The binder covered a patch where a loop and a neighbouring helical stretch offered a mix of charged, polar and aromatic side chains. The target was 3-deoxy-D-manno-octulosonate 8-phosphate phosphatase from a Flavobacteriales bacterium, and the binder was a 73-residue helical miniprotein. All structures and binding effects here were computed rather than measured, and may be mistaken.

Target sequence: MSYLDLFGSIKALVFDVDGVLTNGQVVLLPDGQQMRQMHSKDGYALQLAVKKGYHVCIITGGNSVQVKERLTALGITDIYLKSSHKDEAMSDFMFSHDLKSEEIMYMGDDIPDIAAMQMISLPTCPSDASPEIKAICQFVSKKNGGEGCVRDIIEQIMRSHEKWYNHEQNLDNLAEFTW

Starting binder: HPMTFDELVEAYRNAPEEERHRLQREAEQVAEDSPDAGAEIDRLMAALREVYSPDSEEGQHYAQKLIRLRAAQ

In silico complex, binder last:
């Protein structure tokens, strides 16, 4: 399987927020806040990937303090907010960590993700991504945005690396997780 | 409380090299939300030039990032 062959070199996992970590809906509050919902199973997967040494990166056009705080609590340090040109954020991320295109998985859901997704060898998306995104993806999750698609791809990559689950190691390290 | 712009720039000056890109990104985000974004980006550039030699490839990359950000203000 072609996308399974691409998993082996992956060291970095890049995600959009809206439509990927969330279902894309935003509740607009009177004080100007924009509420989002995130899936707890994605949180476990992201946190585990960080603890296992993957470079986890978030690139979003949004500017939510609460989203940044949540992702920081999971151990993610490469968070790019207000990114109108996601390819520029990708270039900075790749330079800062000396990453090659074949080492990077990017999950995006809509047209603003295309330029960044074209820079890397493993573009992926949720089940409900736009047709333009699905057309360039090597992997399409069975899960919709905000419904576990992030865990789906992380789990599959990490299982292929034999880093997802080891009963003794995972149980011993649970106290180091935040929720 | 999140770090202020001044605290981030001071941390940047004192940080080991591998932490500088993260601290710069944090400072950029705070500056972009400021009414004085241009002036804060100029101060961040000055701090960058204190910690990188003019010939540094890393310094040049991160300086170009600030130049683009400044132009967008």
């Amino acid at each position: 399987m072609s996308y399974l062959d691409l998993f082996g070199s992956i060291k970095a996992l890049v995600f959009d927020v809206d439509g990927v970590l969330t279902n894309g809906q935003v509740v607009l509050l009177p004080d100007g806040q924009q509420m989002r919902q995130m899936h707890s199973k994605d949180g476990y997967a992201l946190q585990l990937a960080v603890k296992k040494g993957y470079h986890v990166c978030i690139i979003t056009g949004g500017n939510s303090v609460q989203v940044k705080e949540r992702l920081t609590a999971l151990g993610i340090t490469d968070i790019y907010l207000k990114s109108s040109h996601k390819d520029e954020a990708m270039s900075d991320f790749m330079f800062s960590h000396d990453l090659k295109s074949e080492e990077i998985m990017y999950m995006g859901d809509d047209i603003p993700d295309i330029a960044a997704m074209q820079m890397i060898s493993l573009p992926t998306c949720p089940s409900d991504a736009s047709p333009e995104i699905k057309a360039i993806c090597q992997f399409v999750s069975k899960k919709n945005g905000g419904e576990g698609c992030v865990r789906d791809i992380i789990e599959q990559i990490m299982r292929s690396h034999e880093k997802w689950y080891n009963h003794e190691q995972n149980l011993d390290n649970l106290a180091e997780f935040t929720w | 409380h999140p770090m202020t712009f001044d605290e981030l720039v001071e941390a940047y000056r004192n940080a080991p090299e591998e932490e500088r890109h993260r601290l710069q990104r944090e400072a950029e985000q705070v500056a972009e939300d400021s009414p004085d974004a241009g002036a804060e980006i100029d101060r961040l550039m000055a701090a960058l030039r204190e910690v990188y030699s003019p010939d540094s490839e890393e310094g040049q990359h991160y300086a170009q990032k600030l130049i683009r950000l400044r132009a967008a203000q």

The binder's second helix lay along the target's Thr77 to Lys82 loop and reached Asn63 and Lys68. Its fourth helix faced the target's helical Asp92, Phe95 and Ser96. Each mutant was compared with the template, the best design up to that point, beginning with this one.

## Mutant 1: D33N+K65R+I67R

D33N+K65R+I67R likely made a better binder, and became the template. Asn33 kept the hydrogen bond to the target's Asn63 but gave up the salt bridge to Lys82. Arg65 preserved lysine's packing and salt bridge with the target's Asp92 and also lay against Tyr80. Position 67 made no lasting contact either way, while the binder's His21 gained hydrogen bonds to Tyr80 and Asp92 and packed against the latter. No single edit could be credited.

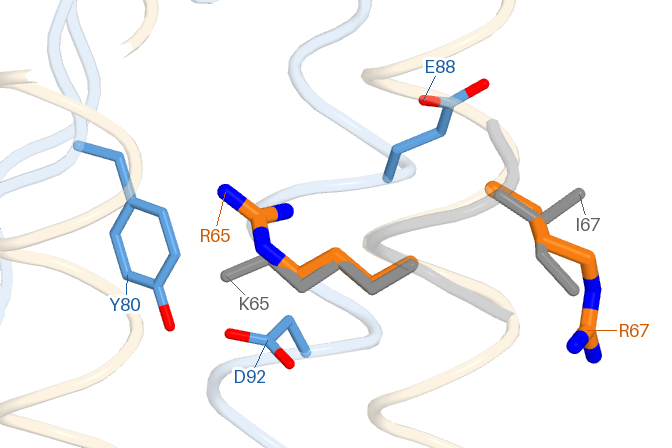
K65R and I67R with the target's Tyr80, Glu88 and Asp92; old side chains are gray, new ones orange and target residues blue. Throughout, dashed lines are the polar contacts of just the one model drawn; the description keeps to bonds found in a majority of the models.

## Mutant 2: H61R

With H61R, predicted binding deteriorated sharply. The binder's His61 had hydrogen-bonded to the target's Asp92 while resting on Phe95. Arginine could in principle pair with the aspartate, but the mutant could not be placed reliably, suggesting that the site suited a compact polar ring.

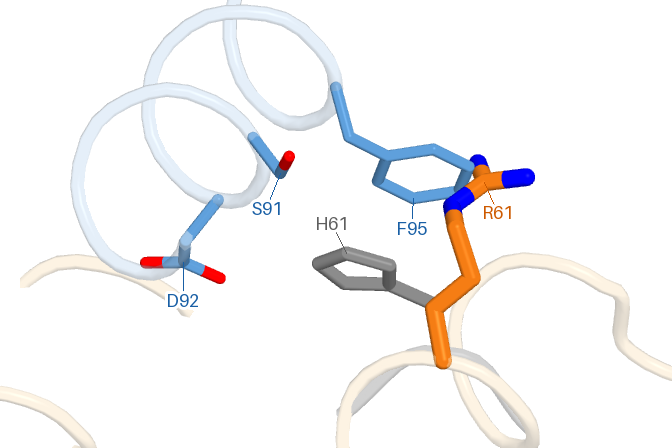
H61R, overlaid on the template's pose, with the target's Ser91, Asp92 and Phe95.

## Mutant 3: R22F

Carrying R22F, the binder was expected to bind more readily, and this became the template. Both side chains packed against the target's Thr77. Arginine had made no salt bridge there, so an aromatic face may have covered the threonine better at little cost. The binder's His21 stopped packing against Asp92.

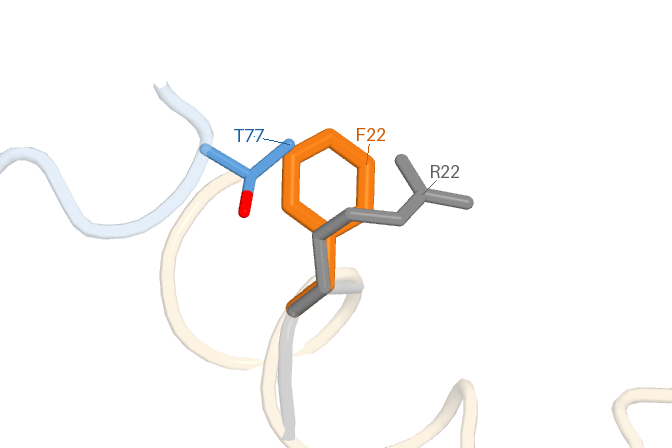
R22F beside the target's Thr77.

## Mutant 4: Q29Y

With Q29Y in place, the modelled binder plausibly bound far worse. Gln29 had hydrogen-bonded to the target's Lys68 and the backbone of Ile79, an amide being able to both accept and donate. Tyrosine still touched Leu81, packed on Lys68 and found a hydrogen bond to Asn63, but these apparently could not replace the original bonds.

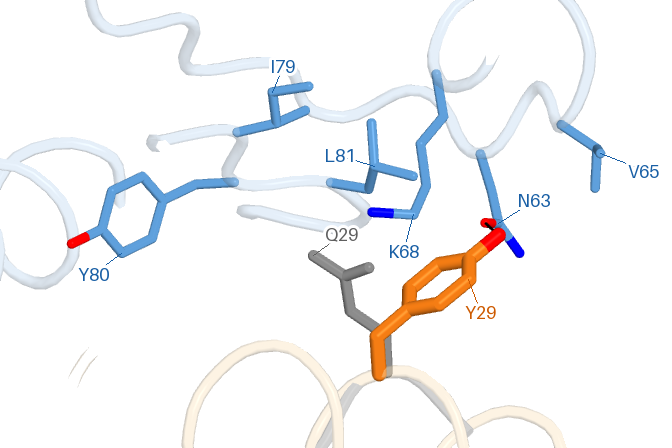
Q29Y among the target's Asn63, Val65, Lys68, Ile79, Tyr80 and Leu81.

## Mutant 5: E26Q

The predicted interaction between the target and the E26Q mutant suffered. Glu26 had formed a salt bridge with the target's Lys68, which the similarly sized but neutral glutamine only grazed. The charge therefore seemed to matter, and new packing of the binder's Arg68 against the target's Glu88 did not compensate.

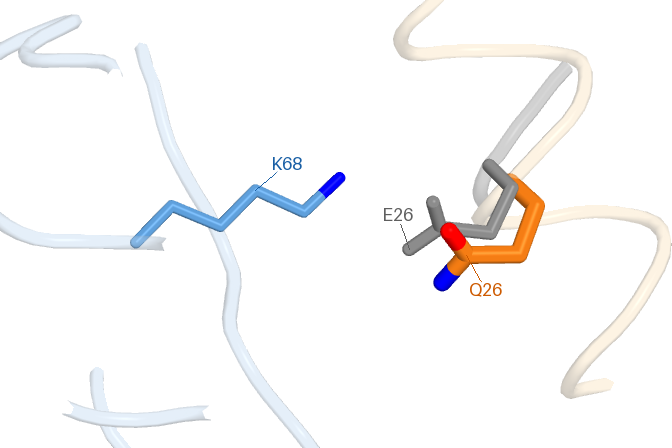
E26Q beside the target's Lys68.

## Mutant 6: F22L

After F22L, computed affinity worsened. Leucine still packed against the target's Thr77, so the contacts alone did not explain the loss. Since phenylalanine had outdone both arginine and leucine, its broad, flat ring probably offered something beyond hydrophobicity.

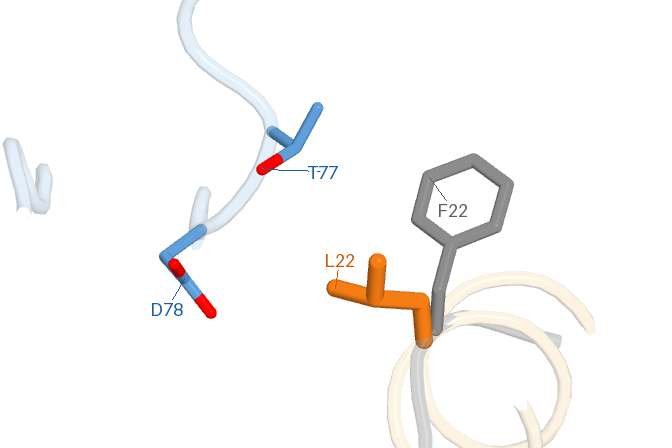
F22L near the target's Thr77 and Asp78.

## Mutant 7: E58M

E58M likely gave a poorer binder than the template. Methionine lay against the target's Phe95 as glutamate had, and might have seemed the more natural partner for an aromatic ring. However, the binder's Arg65 lost its salt bridge to Asp92, an indirect change that may have been responsible.

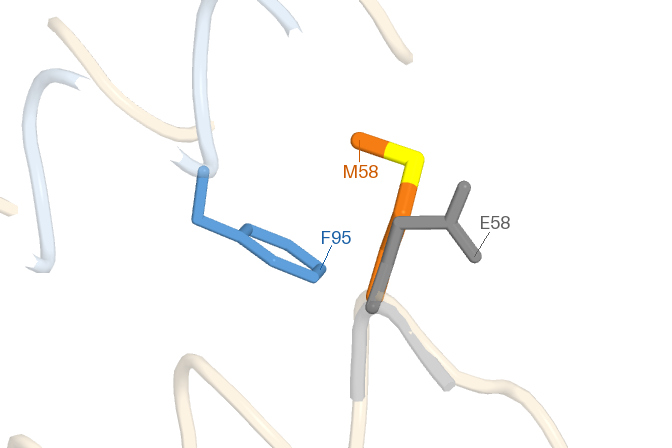
E58M beside the target's Phe95.

## Mutant 8: R65A

With R65A, modelled binding fell far below the template's, and no dependable arrangement of the complex emerged. Alanine could neither reach across the target's Tyr80 and Asp92 nor balance the aspartate's charge. A long, basic side chain appeared central here.

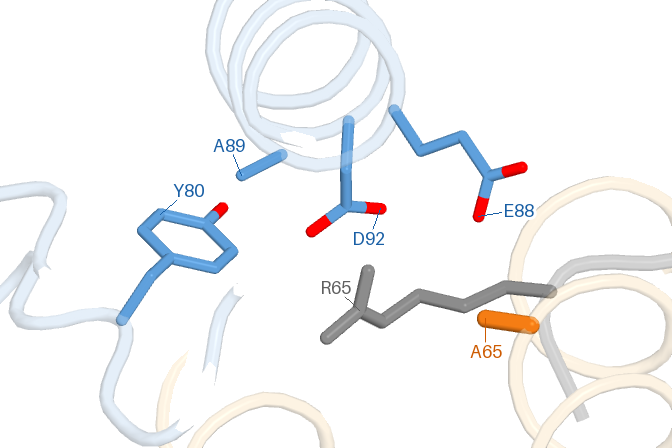
R65A, overlaid on the template's pose, with the target's Tyr80, Glu88, Ala89 and Asp92.

## Mutant 9: E57M

The E57M mutant was predicted to bind about as readily as before, and the template kept its glutamate. Glu57 had packed on the target's Phe95, whereas methionine merely brushed it, suggesting that this contact contributed little.

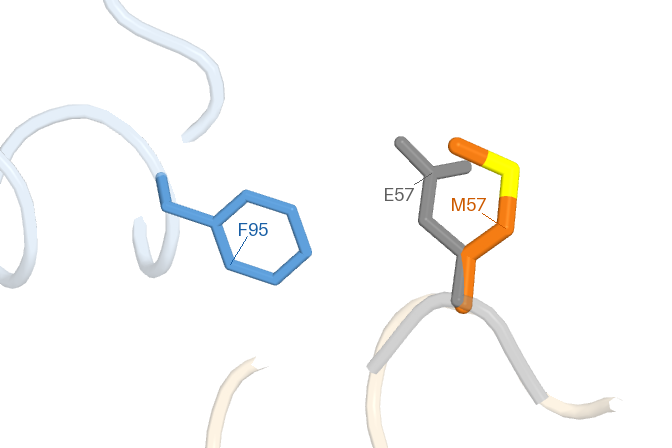
E57M beside the target's Phe95.

## Mutant 10: F22R+E32Q+H61Y

With F22R+E32Q+H61Y, the binder plausibly bound much worse in the prediction, and its placement became uncertain. The edits undid the favourable phenylalanine at the target's Thr77, altered a residue whose backbone hydrogen-bonded to Lys82, and put a larger ring where His61 had met Asp92 and Phe95. Their effects could not be separated.

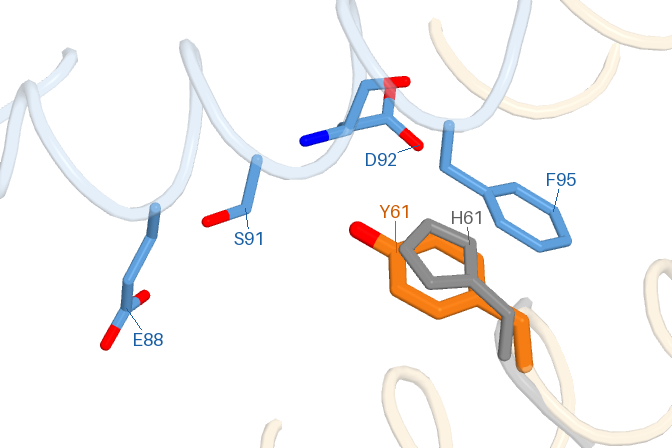
H61Y with the target's Glu88, Ser91, Asp92 and Phe95.

## Mutant 11: I41A+P54A+H61R

The computed interaction suffered badly with I41A+P54A+H61R, again leaving no trustworthy pose. Neither the binder's Ile41, in the third helix, nor its Pro54, in a loop, had consistently touched the target. H61R had been very damaging alone and could account for the result, so little was learned about the alanines.

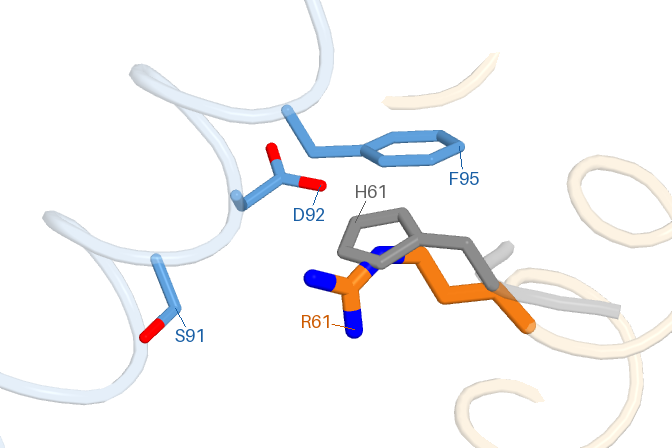
H61R with the target's Ser91, Asp92 and Phe95.

## Mutant 12: R68D

R68D lowered the predicted affinity. The binder's Arg68, on the fourth helix, had made only glancing contact with the target's Glu88. Aspartate brought a negative charge close to that carboxylate, and repulsion probably made this marginal position costly.

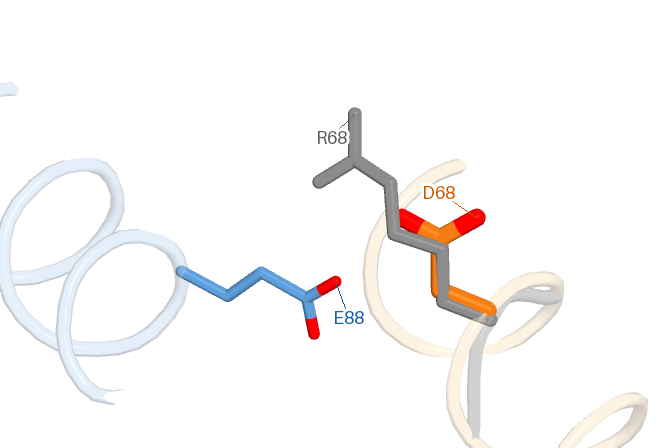
R68D near the target's Glu88.

## Mutant 13: Y62F

Y62F likely made a weaker binder than the template. Tyr62 had packed on the target's Phe95 and hydrogen-bonded to Ser96. Phenylalanine lost both interactions and just skimmed Asp92, so the hydroxyl may have held the ring in place as well as supplying a bond.

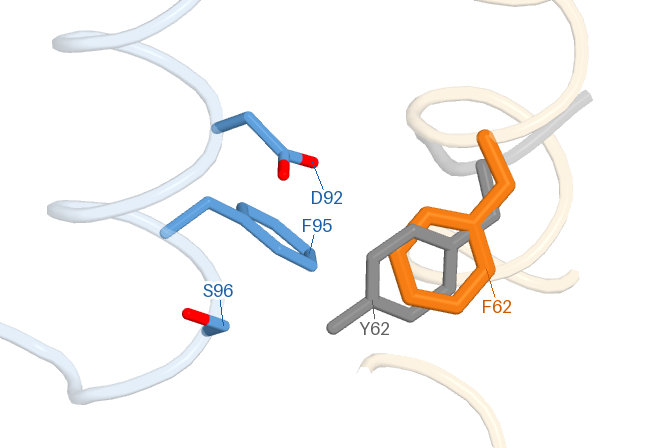
Y62F with the target's Asp92, Phe95 and Ser96.

## Mutant 14: R25Y+E32S+R68L

With R25Y+E32S+R68L, predicted binding deteriorated greatly, and the mutant found no convincing position on the target. Arg25 had formed a salt bridge with the target's Asp78, hydrogen-bonded to the Thr77 backbone, and both bonded to and packed on Tyr80. Its loss was the likeliest cause, since Glu32 bonded through its backbone and the binder's Arg68 was peripheral, but R25Y was never tested alone.

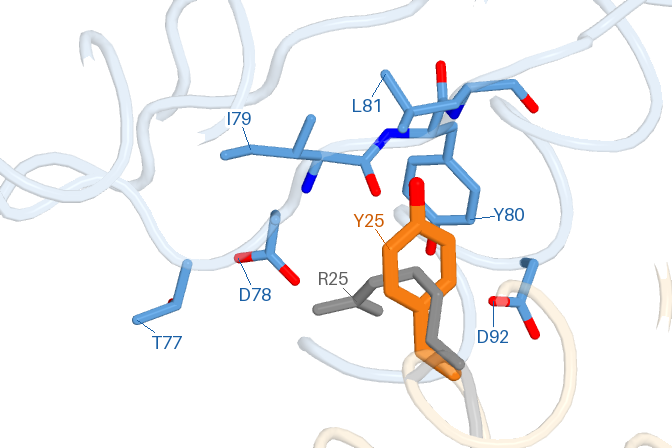
R25Y, overlaid on the template's pose, with the target's Thr77 to Leu81 and Asp92.

## Mutant 15: E58P

Carrying E58P, the binder was expected to bind more readily, and this became the template. Proline packed on the target's Phe95, as glutamate and methionine had, so the contacts did not explain the gain. Removing the charge was evidently not enough, given methionine's result. Proline's rigid ring may have suited both the aromatic face and the first turn of the fourth helix.

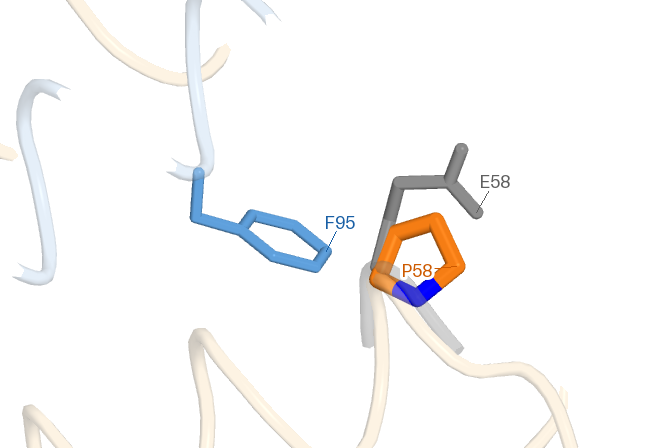
E58P beside the target's Phe95.

## Mutant 16: H21F+N33R+Y62R

With H21F+N33R+Y62R in place, the modelled binder plausibly bound far worse and could not be positioned with confidence. His21 had rested on the target's Ser96, Asn33 had hydrogen-bonded to Asn63, and Tyr62 had engaged Phe95 and Ser96. Losing the tyrosine probably contributed, as Y62F had suggested, but the blame could not be divided.

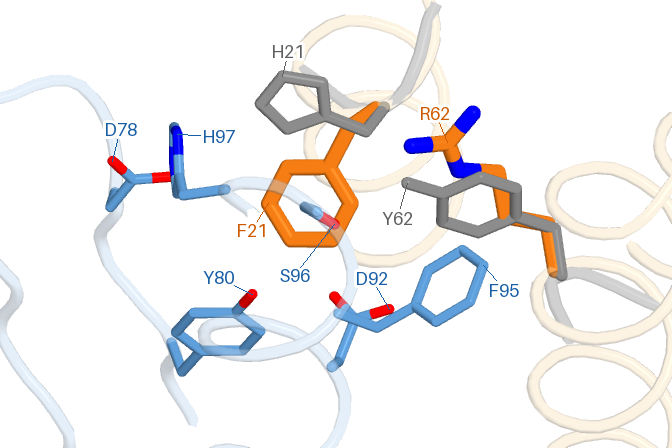
H21F and Y62R, overlaid on the template's pose, with the target's Asp78, Tyr80, Asp92, Phe95, Ser96 and His97.

## What the target wanted

The best design was mutant 15, carrying R22F+D33N+E58P+K65R+I67R. It was predicted to bind far better than the starting design, with a confidently modelled interface.

Final binder: HPMTFDELVEAYRNAPEEERHFLQREAEQVAENSPDAGAEIDRLMAALREVYSPDSEPGQHYAQRLRRLRAAQ

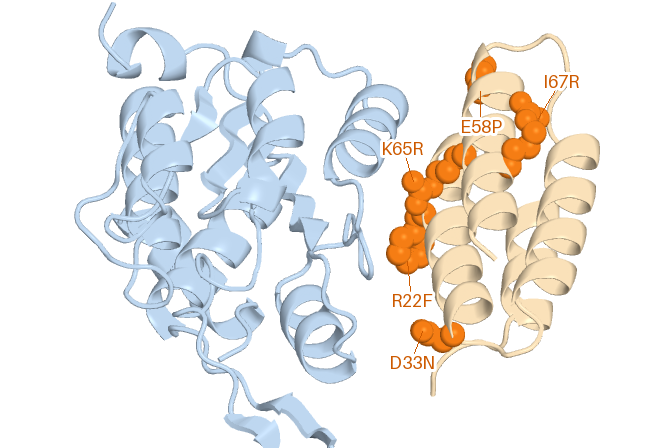
The final complex, with the target pale blue, the binder pale orange and side chains that differ from the start as orange spheres.

On the binder's second helix, the predictions favoured an aromatic ring at 22 against the target's Thr77, an acid at 26 for Lys68, and glutamine at 29 to link Lys68 with the Ile79 backbone. Arg25, engaging Asp78 and Tyr80, also looked worth keeping, though it was only changed alongside other edits, as were His21 and Asn33.

On the fourth helix, they favoured proline at 58 against the target's Phe95, histidine at 61 between Asp92 and Phe95, tyrosine at 62 for Phe95 and Ser96, and a long basic residue at 65 for Asp92, with arginine also reaching Tyr80. Position 57 tolerated methionine.

The predictions argued most strongly against tyrosine at 29, arginine at 61 and alanine at 65. They also disfavoured neutralising Glu26, removing the hydroxyl of Tyr62, leucine at 22, methionine at 58, and an acid at binder position 68 near the target's Glu88.